Scientist: The target is the protein component of ribonuclease P from Bacillota. Its sequence is: MKQYESLKKSGDFSLVYHQGQSKANRQLVMYIRENGLGKNRLGISVSKKIGNSVVRHRLTRVIREVYRLNKEELIQGLDIVVIARGGAKGKGYEDLKGSFFHLAGLHKIVKK

The binder is a nanobody, numbered sequentially rather than by an antibody scheme, and starts as: DVQLQASGGGSVQAGGSLRLSCVASQNIVDYAPMGWYRQVPGSQRERVALIVDDKTFYAGSVEGRFTISRDNAKNSIYLQMNNLKPEDSAVYYCRADAEEPYWGQGTQVTVSS

The predicted pose of the binder on its target:
């Protein structure tokens, strides 16, 4: 299984929100910010409106898996924050992969 | 295709208050990051406030004086502006970041000393 770098500090999330660029669809919001590290880092947030902790934890795991298995398709050097919204509720791996890469395409961060 | 209508600008004395409103034509307010920007002639638009899900962020120059809020039932965001200063005078724009950025029409705020 492939490994990935994650955002862990609340200050890093705040910096991405404050200085980054965002795109959204009905399932996800994606923020990106150049980080100067030569590698990508991922943060995941799930809206409390989606459901209880079990529902939110499941969505976090699916989104994490989408990223982990497909991260080599992205350009490097980015802090990426993904926020799951109401339209993500009940969605599986393939739907959330489509949503993720739709936003990555709009951000122009998918490798050619 | 998505329309944002900003309103609530006007003239006020320093120390006064104004409340701006931005109504979206579609239900994008419940999922898109929303914000307020301002622009004076000859400058770039400056982000003043941002709301993402349940989190809010402000420019340092307005923190403590301005409050962004959202009403999903009305497809609206608001900017409550208190203790206004002459340097707050600008055209204010609302913006939604969905699949593309959508901008509202500007509303003029003029603060006299």
């Amino acid at each position: 299984m492939k490994q990935y770098e994650s955002l862990k500090k609340s200050g890093d999330f705040s910096l991405v929100y404050h200085q980054g660029q965002s795109k959204a669809n009905r399932q996800l919001v994606m923020y990106i910010r150049e980080n100067g590290l030569g590698k990508n880092r991922l943060g995941i947030s799930v809206s409390k409106k989606i459901g209880n902790s079990v529902v939110r934890h499941r969505l976090t795991r699916v989104i994490r898996e989408v990223y982990r298995l497909n991260k080599e398709e992205l350009i490097q050097g980015l802090d990426i924050v993904v926020i799951a919204r109401g339209g993500a509720k009940g969605k599986g791996y393939e739907d959330l992969k489509g949503s993720f890469f739709h936003l990555a395409g709009l951000h122009k961060i998918v490798k050619k | 295709d998505v329309q944002l209508q900003a309103s609530g600008g006007g003239s006020v004395q320093a120390g006064g208050s104004l409340r701006l409103s931005c109504v979206a034509s579609q239900n994008i307010v419940d999922y898109a990051p929303m914000g307020w920007y301002r622009q004076v002639p000859g400058s770039q638009r400056e982000r003043v406030a941002l709301i993402v899900d349940d989190k809010t962020f402000y420019a340092g120059s307005v923190e403590g004086r301005f409050t962004i809020s959202r009403d999903n039932a009305k497809n609206s965001i608001y900017l409550q502006m208190n203790n206004l200063k002459p340097e707050d005078s600008a055209v204010y724009y609302c913006r939604a970041d969905a699949e593309e950025p959508y901008w509202g029409q500007g509303t003029q705020v003029t603060v006299s000393s």

Where does it sit?

Colleague: Across the target's strand residues S22, A24, V29 and Y31, reaching helix residues Y17 and H18 on one side, H102 and L106 on another, and R85 in a loop. Every structure and outcome here is computed, with no affinity measurements behind it.

Scientist: Binder P33, in CDR1, rests against target V29. Is P33->G likely to strengthen binding?

Colleague: No, it probably weakens it, and no reliable binding pose emerges. Glycine gives up both proline's nonpolar ring and its stiffness, and either could matter. The starting design stays the running best.

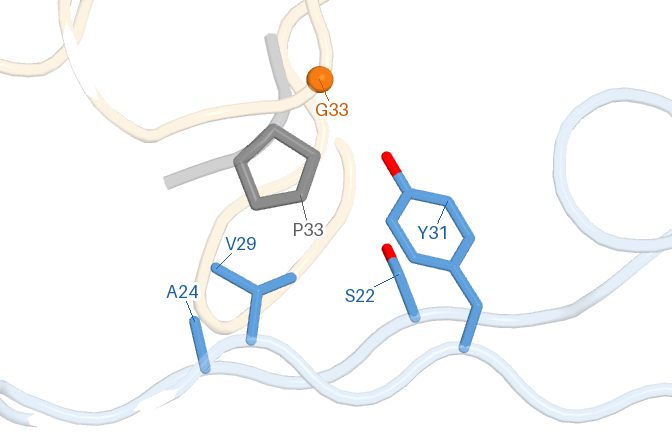
P33->G near target S22, A24, V29 and Y31, with the old side chain gray, the new one orange and target residues blue. Each close-up shows one of several predicted models, with close polar atoms joined by dashes; a bond that most other predictions lack is treated as absent in the text.

Scientist: Binder V52, in CDR2, lies against target Y31. Does V52->S undermine what the running best already does well?

Colleague: No, it is predicted to build on it, so the change is kept. Serine hydrogen-bonds to target Y31, suggesting that this tyrosine welcomes a small polar partner. Binder F57 also gains contact with target H18, while binder E99 loses target H102.

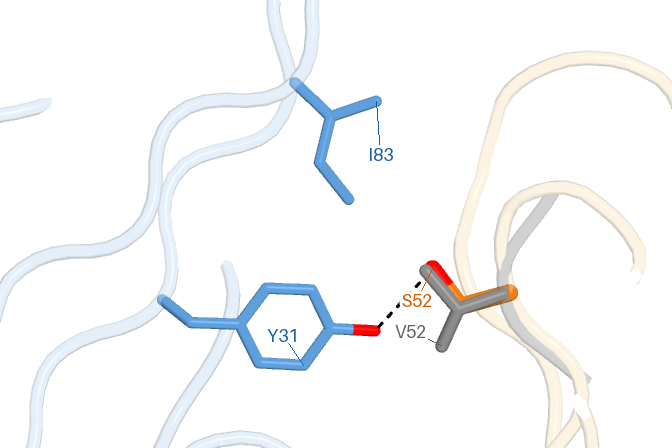
V52->S beside target Y31 and I83.

Scientist: In CDR3, binder E99 pairs backbone to backbone with target A24 and touches N25 and L106. Is binding preserved, improved or reduced following E99->S?

Colleague: Greatly reduced in the prediction, with no dependable pose. Serine could still make the backbone bond, so the loss may lie in glutamate's reach or charge.

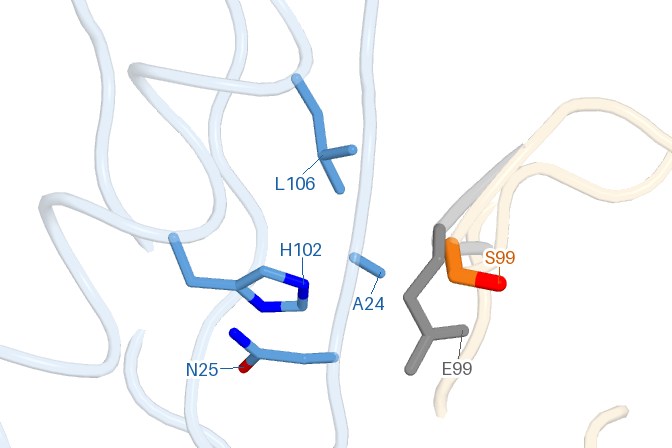
E99->S with target A24, N25, H102 and L106.

Scientist: Binder P33 now touches target V29 and Y31. Is the P33->W variant worse at binding than the running best?

Colleague: Yes, it is predicted to be far worse, and its placement is uncertain. Tryptophan is probably too bulky. With glycine also faring poorly, the spot seems to suit a compact, rigid ring.

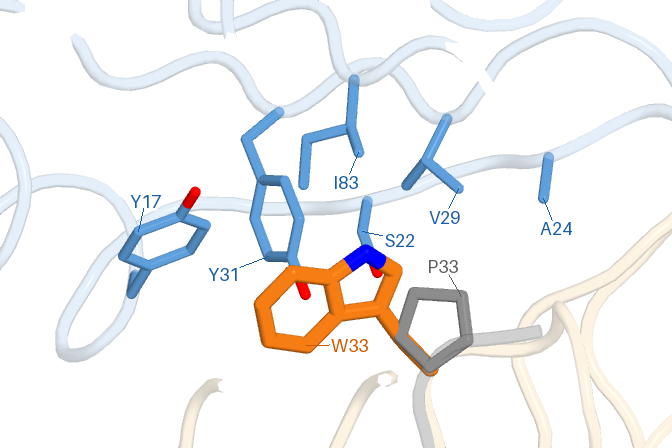
P33->W among target Y17, S22, A24, V29, Y31 and I83.

Scientist: Binder F57, in CDR2, lies along target S14, Y17 and H18. Is F57->E likely to strengthen binding?

Colleague: No, it probably weakens it greatly, and no convincing pose remains. A charged carboxylate is presumably a poor substitute for a nonpolar surface against those tyrosine and histidine rings.

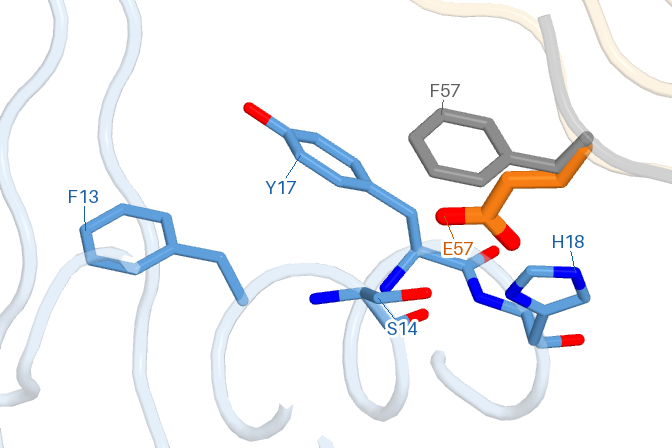
F57->E with target F13, S14, Y17 and H18.

Scientist: Binder Y31, in CDR1, touches target A24 and N25, and its backbone bonds to R85. Binder D53, in CDR2, bonds to target S47 and touches I83. In CDR3, binder D97 bonds to target S22, and binder A98 pairs with the target's A24 backbone. Do Y31->D, D53->S, D97->T and A98->F together undermine the running best?

Colleague: Yes, severely, by the prediction, which finds no trustworthy pose. Both aspartates' hydrogen bonds are put at risk, but no single change can take the blame.

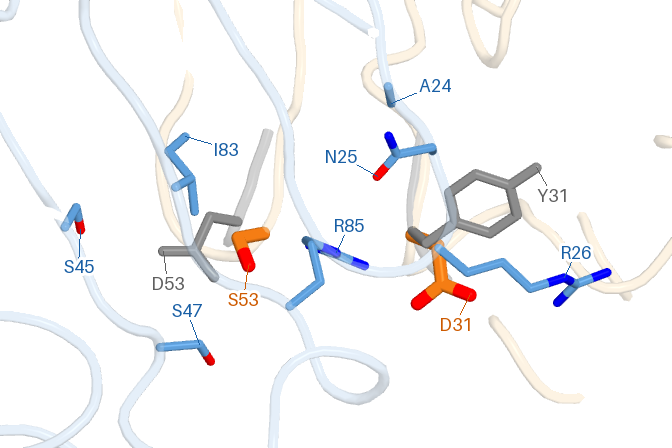
Y31->D and D53->S with target A24, N25, S47, I83 and R85.

Scientist: Binder A32, in CDR1, only grazes target A24 and R85. Is binding preserved, improved or reduced following A32->V?

Colleague: Predicted binding is sharply reduced, without a settled pose. Such light contacts don't explain that, though a branched side chain might distort the loop.

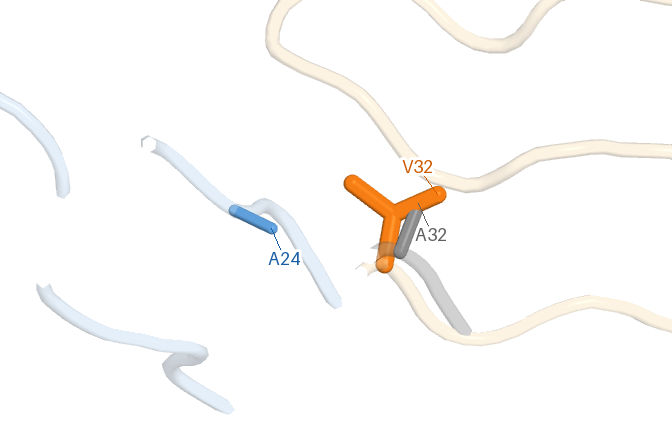
A32->V near target A24.

Scientist: Binder L50, in CDR2, touches target Y17, while binder Y31, D53 and D97 still bond to target R85, S47 and S22, respectively. Is a variant with Y31->R, L50->V, D53->S and D97->T worse than the running best?

Colleague: Yes, it is expected to bind far worse, with no clear pose. Arginine near target R85 could be repelled, but this design also replaces both aspartates and shortens the leucine, so the cause is unresolved.

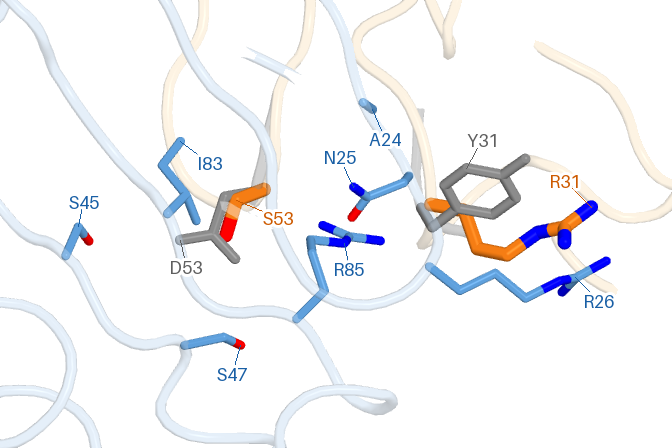
D53->S and Y31->R with target N25, R26, S47, I83 and R85.

Scientist: Take binder Y31 alone, with its contacts to target A24, N25 and R85. Is Y31->G likely to strengthen binding?

Colleague: No, it probably weakens it a great deal, leaving the pose uncertain. The bond to target R85 uses the backbone, but removing the side chain may cost packing and loosen the loop that presents it.

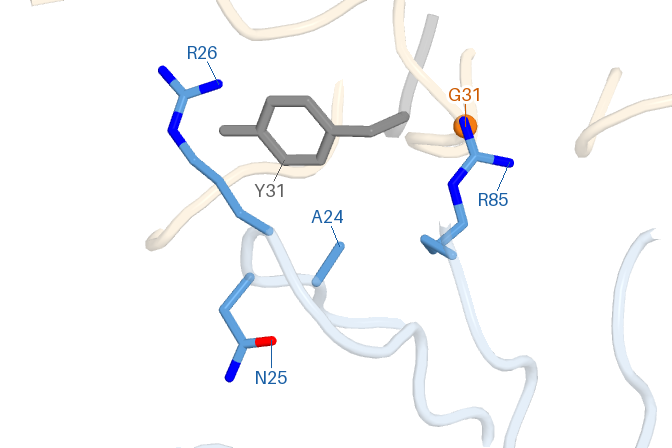
Y31->G with target A24, N25, R26 and R85.

Scientist: Binder E100, in CDR3, just brushes target K23. Binder Y31, D53 and A98 still bond to target R85, S47 and A24, respectively. Do Y31->S, D53->L, A98->Y and E100->Q undermine the running best?

Colleague: Yes, the predicted loss is large, and no reliable pose appears. Leucine cannot make aspartate's side-chain hydrogen bond, although the other changes could matter as much.

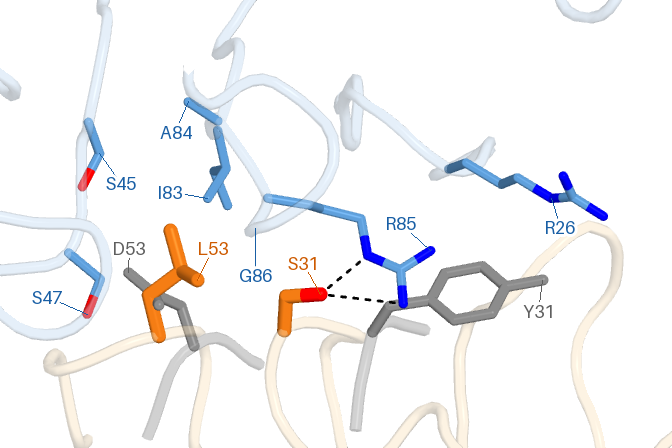
D53->L and Y31->S with target R26, S45, S47, I83 and R85.

Scientist: Binder L50 touches target Y17, binder S52 bonds to target Y31, binder F57 covers target S14, Y17 and H18, and binder A98 pairs with target A24. Is binding preserved, improved or reduced following L50->W, S52->V, F57->I and A98->L?

Colleague: Improved in the prediction, and all four carry forward. Binder W50 now hydrogen-bonds to target Y31, V52 touches target Y17 and Y31, I57 keeps target Y17 and H18, and L98 retains the backbone pairing. Binder P33 gains target S22, and binder E99 gains a backbone bond to target K23 but loses N25. Tryptophan may take over serine's bonding role, though the credit belongs to the group.

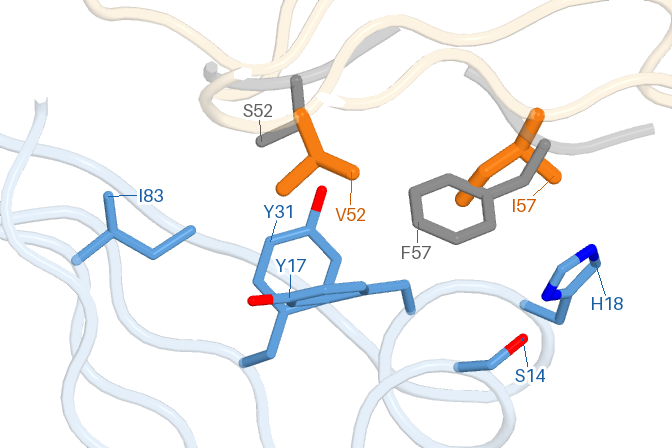
F57->I and S52->V with target S14, Y17, H18, Y31 and I83.

Scientist: Binder I57 sits against target Y17 and H18. Is the I57->F variant worse than the running best?

Colleague: No, it is predicted to be better, and becomes the running best. Phenylalanine touches the same residues, and its flat ring probably fits theirs better. Binder W50 trades its bond to target Y31 for one to Y17's backbone and contact with H18. Binder R47 loses a bond to target Y17's backbone, and binder D53 loses target I83.

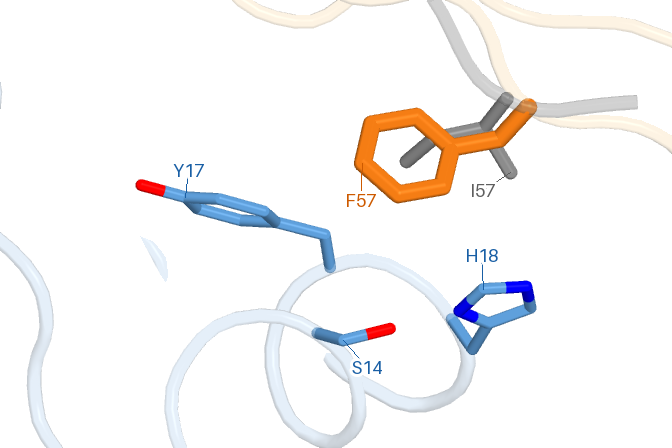
I57->F against target S14, Y17 and H18.

Scientist: Binder E99 makes backbone bonds to target K23 and A24, and touches H102 and L106. Is E99->G likely to strengthen binding?

Colleague: No, it probably weakens it drastically, with no credible pose. Like serine, glycine cannot reach far toward that target helix, and it may also loosen the backbone pairing.

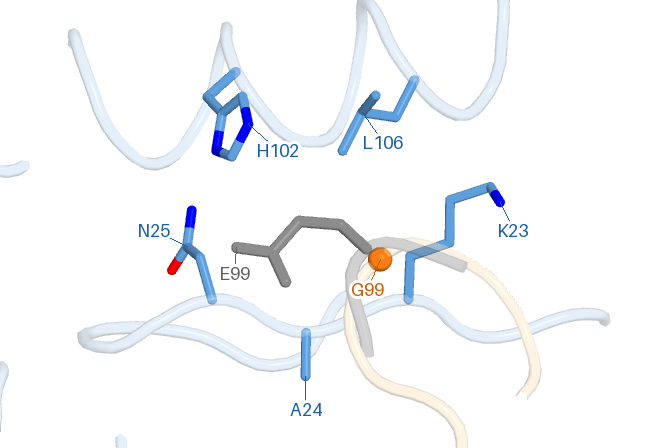
E99->G with target K23, A24, N25, H102 and L106.

Scientist: Binder V52 now touches target Y17 and Y31. Does V52->S undermine the running best in this setting?

Colleague: No, the prediction says it builds on it, and serine is kept. It touches and hydrogen-bonds to target Y31. Binder W50 returns to bonding with that tyrosine, giving up its bond to target Y17 and contact with H18. Binder D53 gains a bond to target S45 and contact with I83. The small hydroxyl side chain seems to allow a better polar network.

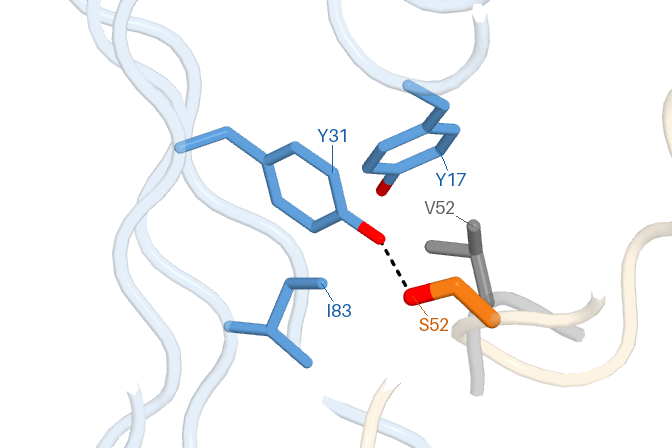
V52->S with target Y17, Y31 and I83.

Scientist: Binder P33 touches target S22, V29 and Y31, and binder F57 covers target S14, Y17 and H18. Binder D97 bonds to target S22, and binder L98 to target A24. Is binding preserved, improved or reduced following P33->A, F57->Y, D97->I and L98->R?

Colleague: Heavily reduced, as modelled, with no firm pose. Losing the proline ring or the aspartate's bond could contribute, but this design cannot separate the changes.

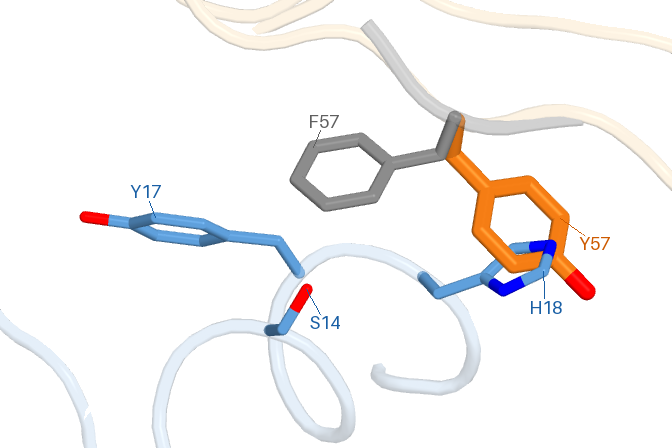
F57->Y with target S14, Y17 and H18.

Scientist: Binder D97 both touches and hydrogen-bonds to target S22. Is the variant with D97->L alone worse than the running best?

Colleague: Yes, far worse by prediction, and it cannot be placed reliably. Leucine has a similar branched shape but cannot accept a hydrogen bond from the serine, which points to a need for polarity.

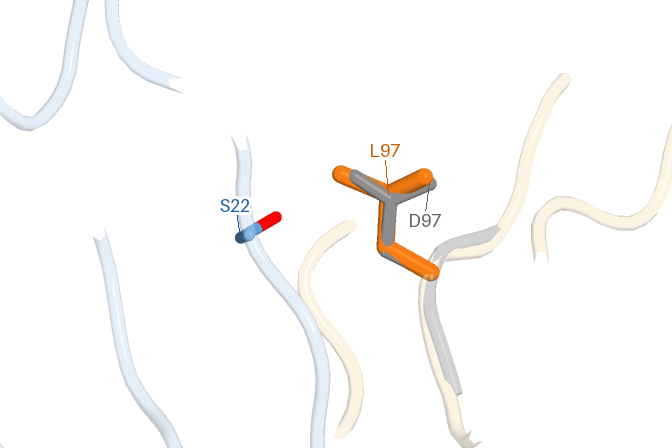
D97->L near target S22.

Scientist: Binder Y31 now leans on target R85. Is Y31->N likely to strengthen binding?

Colleague: No, it is probably neutral, so tyrosine stays. Asparagine hydrogen-bonds to the backbone of target A84, and binder I28 gains a backbone bond to target R85. These may offset the lost ring. Unlike glycine in the earlier setting, asparagine offers a side-chain contact of its own.

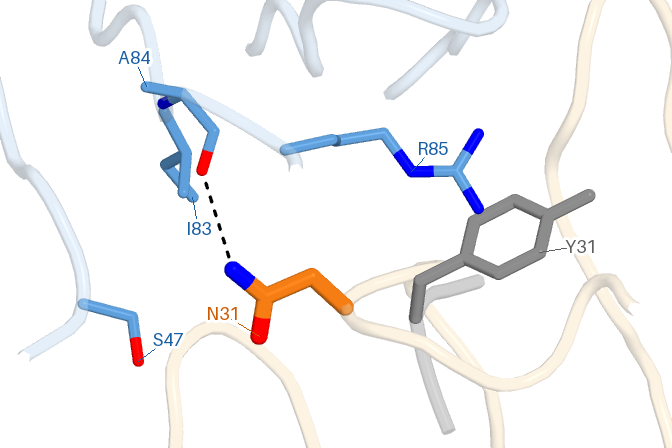
Y31->N with target S47, I83, A84 and R85.

Scientist: Binder D97 still holds target S22. Does D97->A undermine the running best?

Colleague: Yes, the predicted drop is steep, with no dependable pose. Small and large nonpolar replacements both fare poorly, so the missing carboxylate is a likelier cause than crowding.

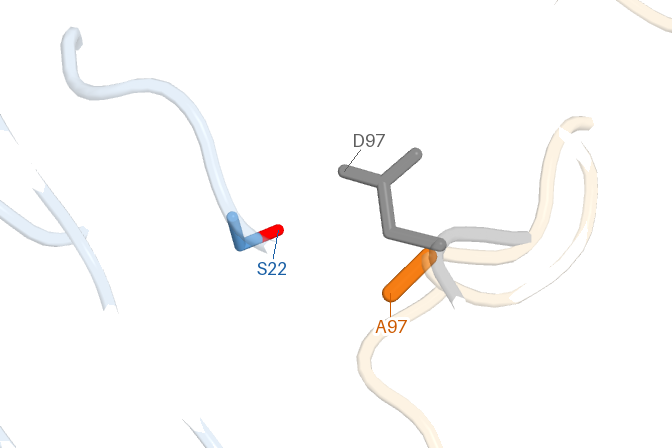
D97->A near target S22.

Scientist: Which design is best overall?

Colleague: The one carrying L50->W, V52->S and A98->L, predicted to bind far better than the start, with a confidently modelled interface. Its sequence is: DVQLQASGGGSVQAGGSLRLSCVASQNIVDYAPMGWYRQVPGSQRERVAWISDDKTFYAGSVEGRFTISRDNAKNSIYLQMNNLKPEDSAVYYCRADLEEPYWGQGTQVTVSS

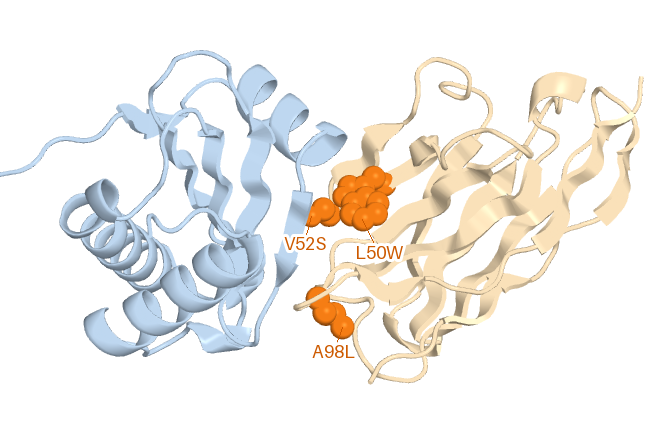
The final complex, with the target pale blue, the binder pale orange and side chains that differ from the start as orange spheres.

Scientist: What does this target want from a binder?

Colleague: The predictions favor hydrogen-bond partners around target Y31: serine over valine at binder 52, alongside binder W50. Binder D53 bonds to target Y17 and S45 nearby. Phenylalanine at binder 57 suits the target's S14, Y17 and H18 patch, and proline at binder 33 fits against target S22, V29 and Y31.

In CDR3, they favor aspartate at 97 for target S22, backbone pairing from 98 and 99 to target A24, and glutamate at 99 reaching target H102 and L106. Binder W50 and L98 arrive together, so their separate worth is unknown, and binder 31 accepts tyrosine or asparagine.

On the binder, they argue against glycine at 31, 33 or 99, valine at 32, tryptophan at 33, glutamate at 57, nonpolar side chains at 97 and serine at 99.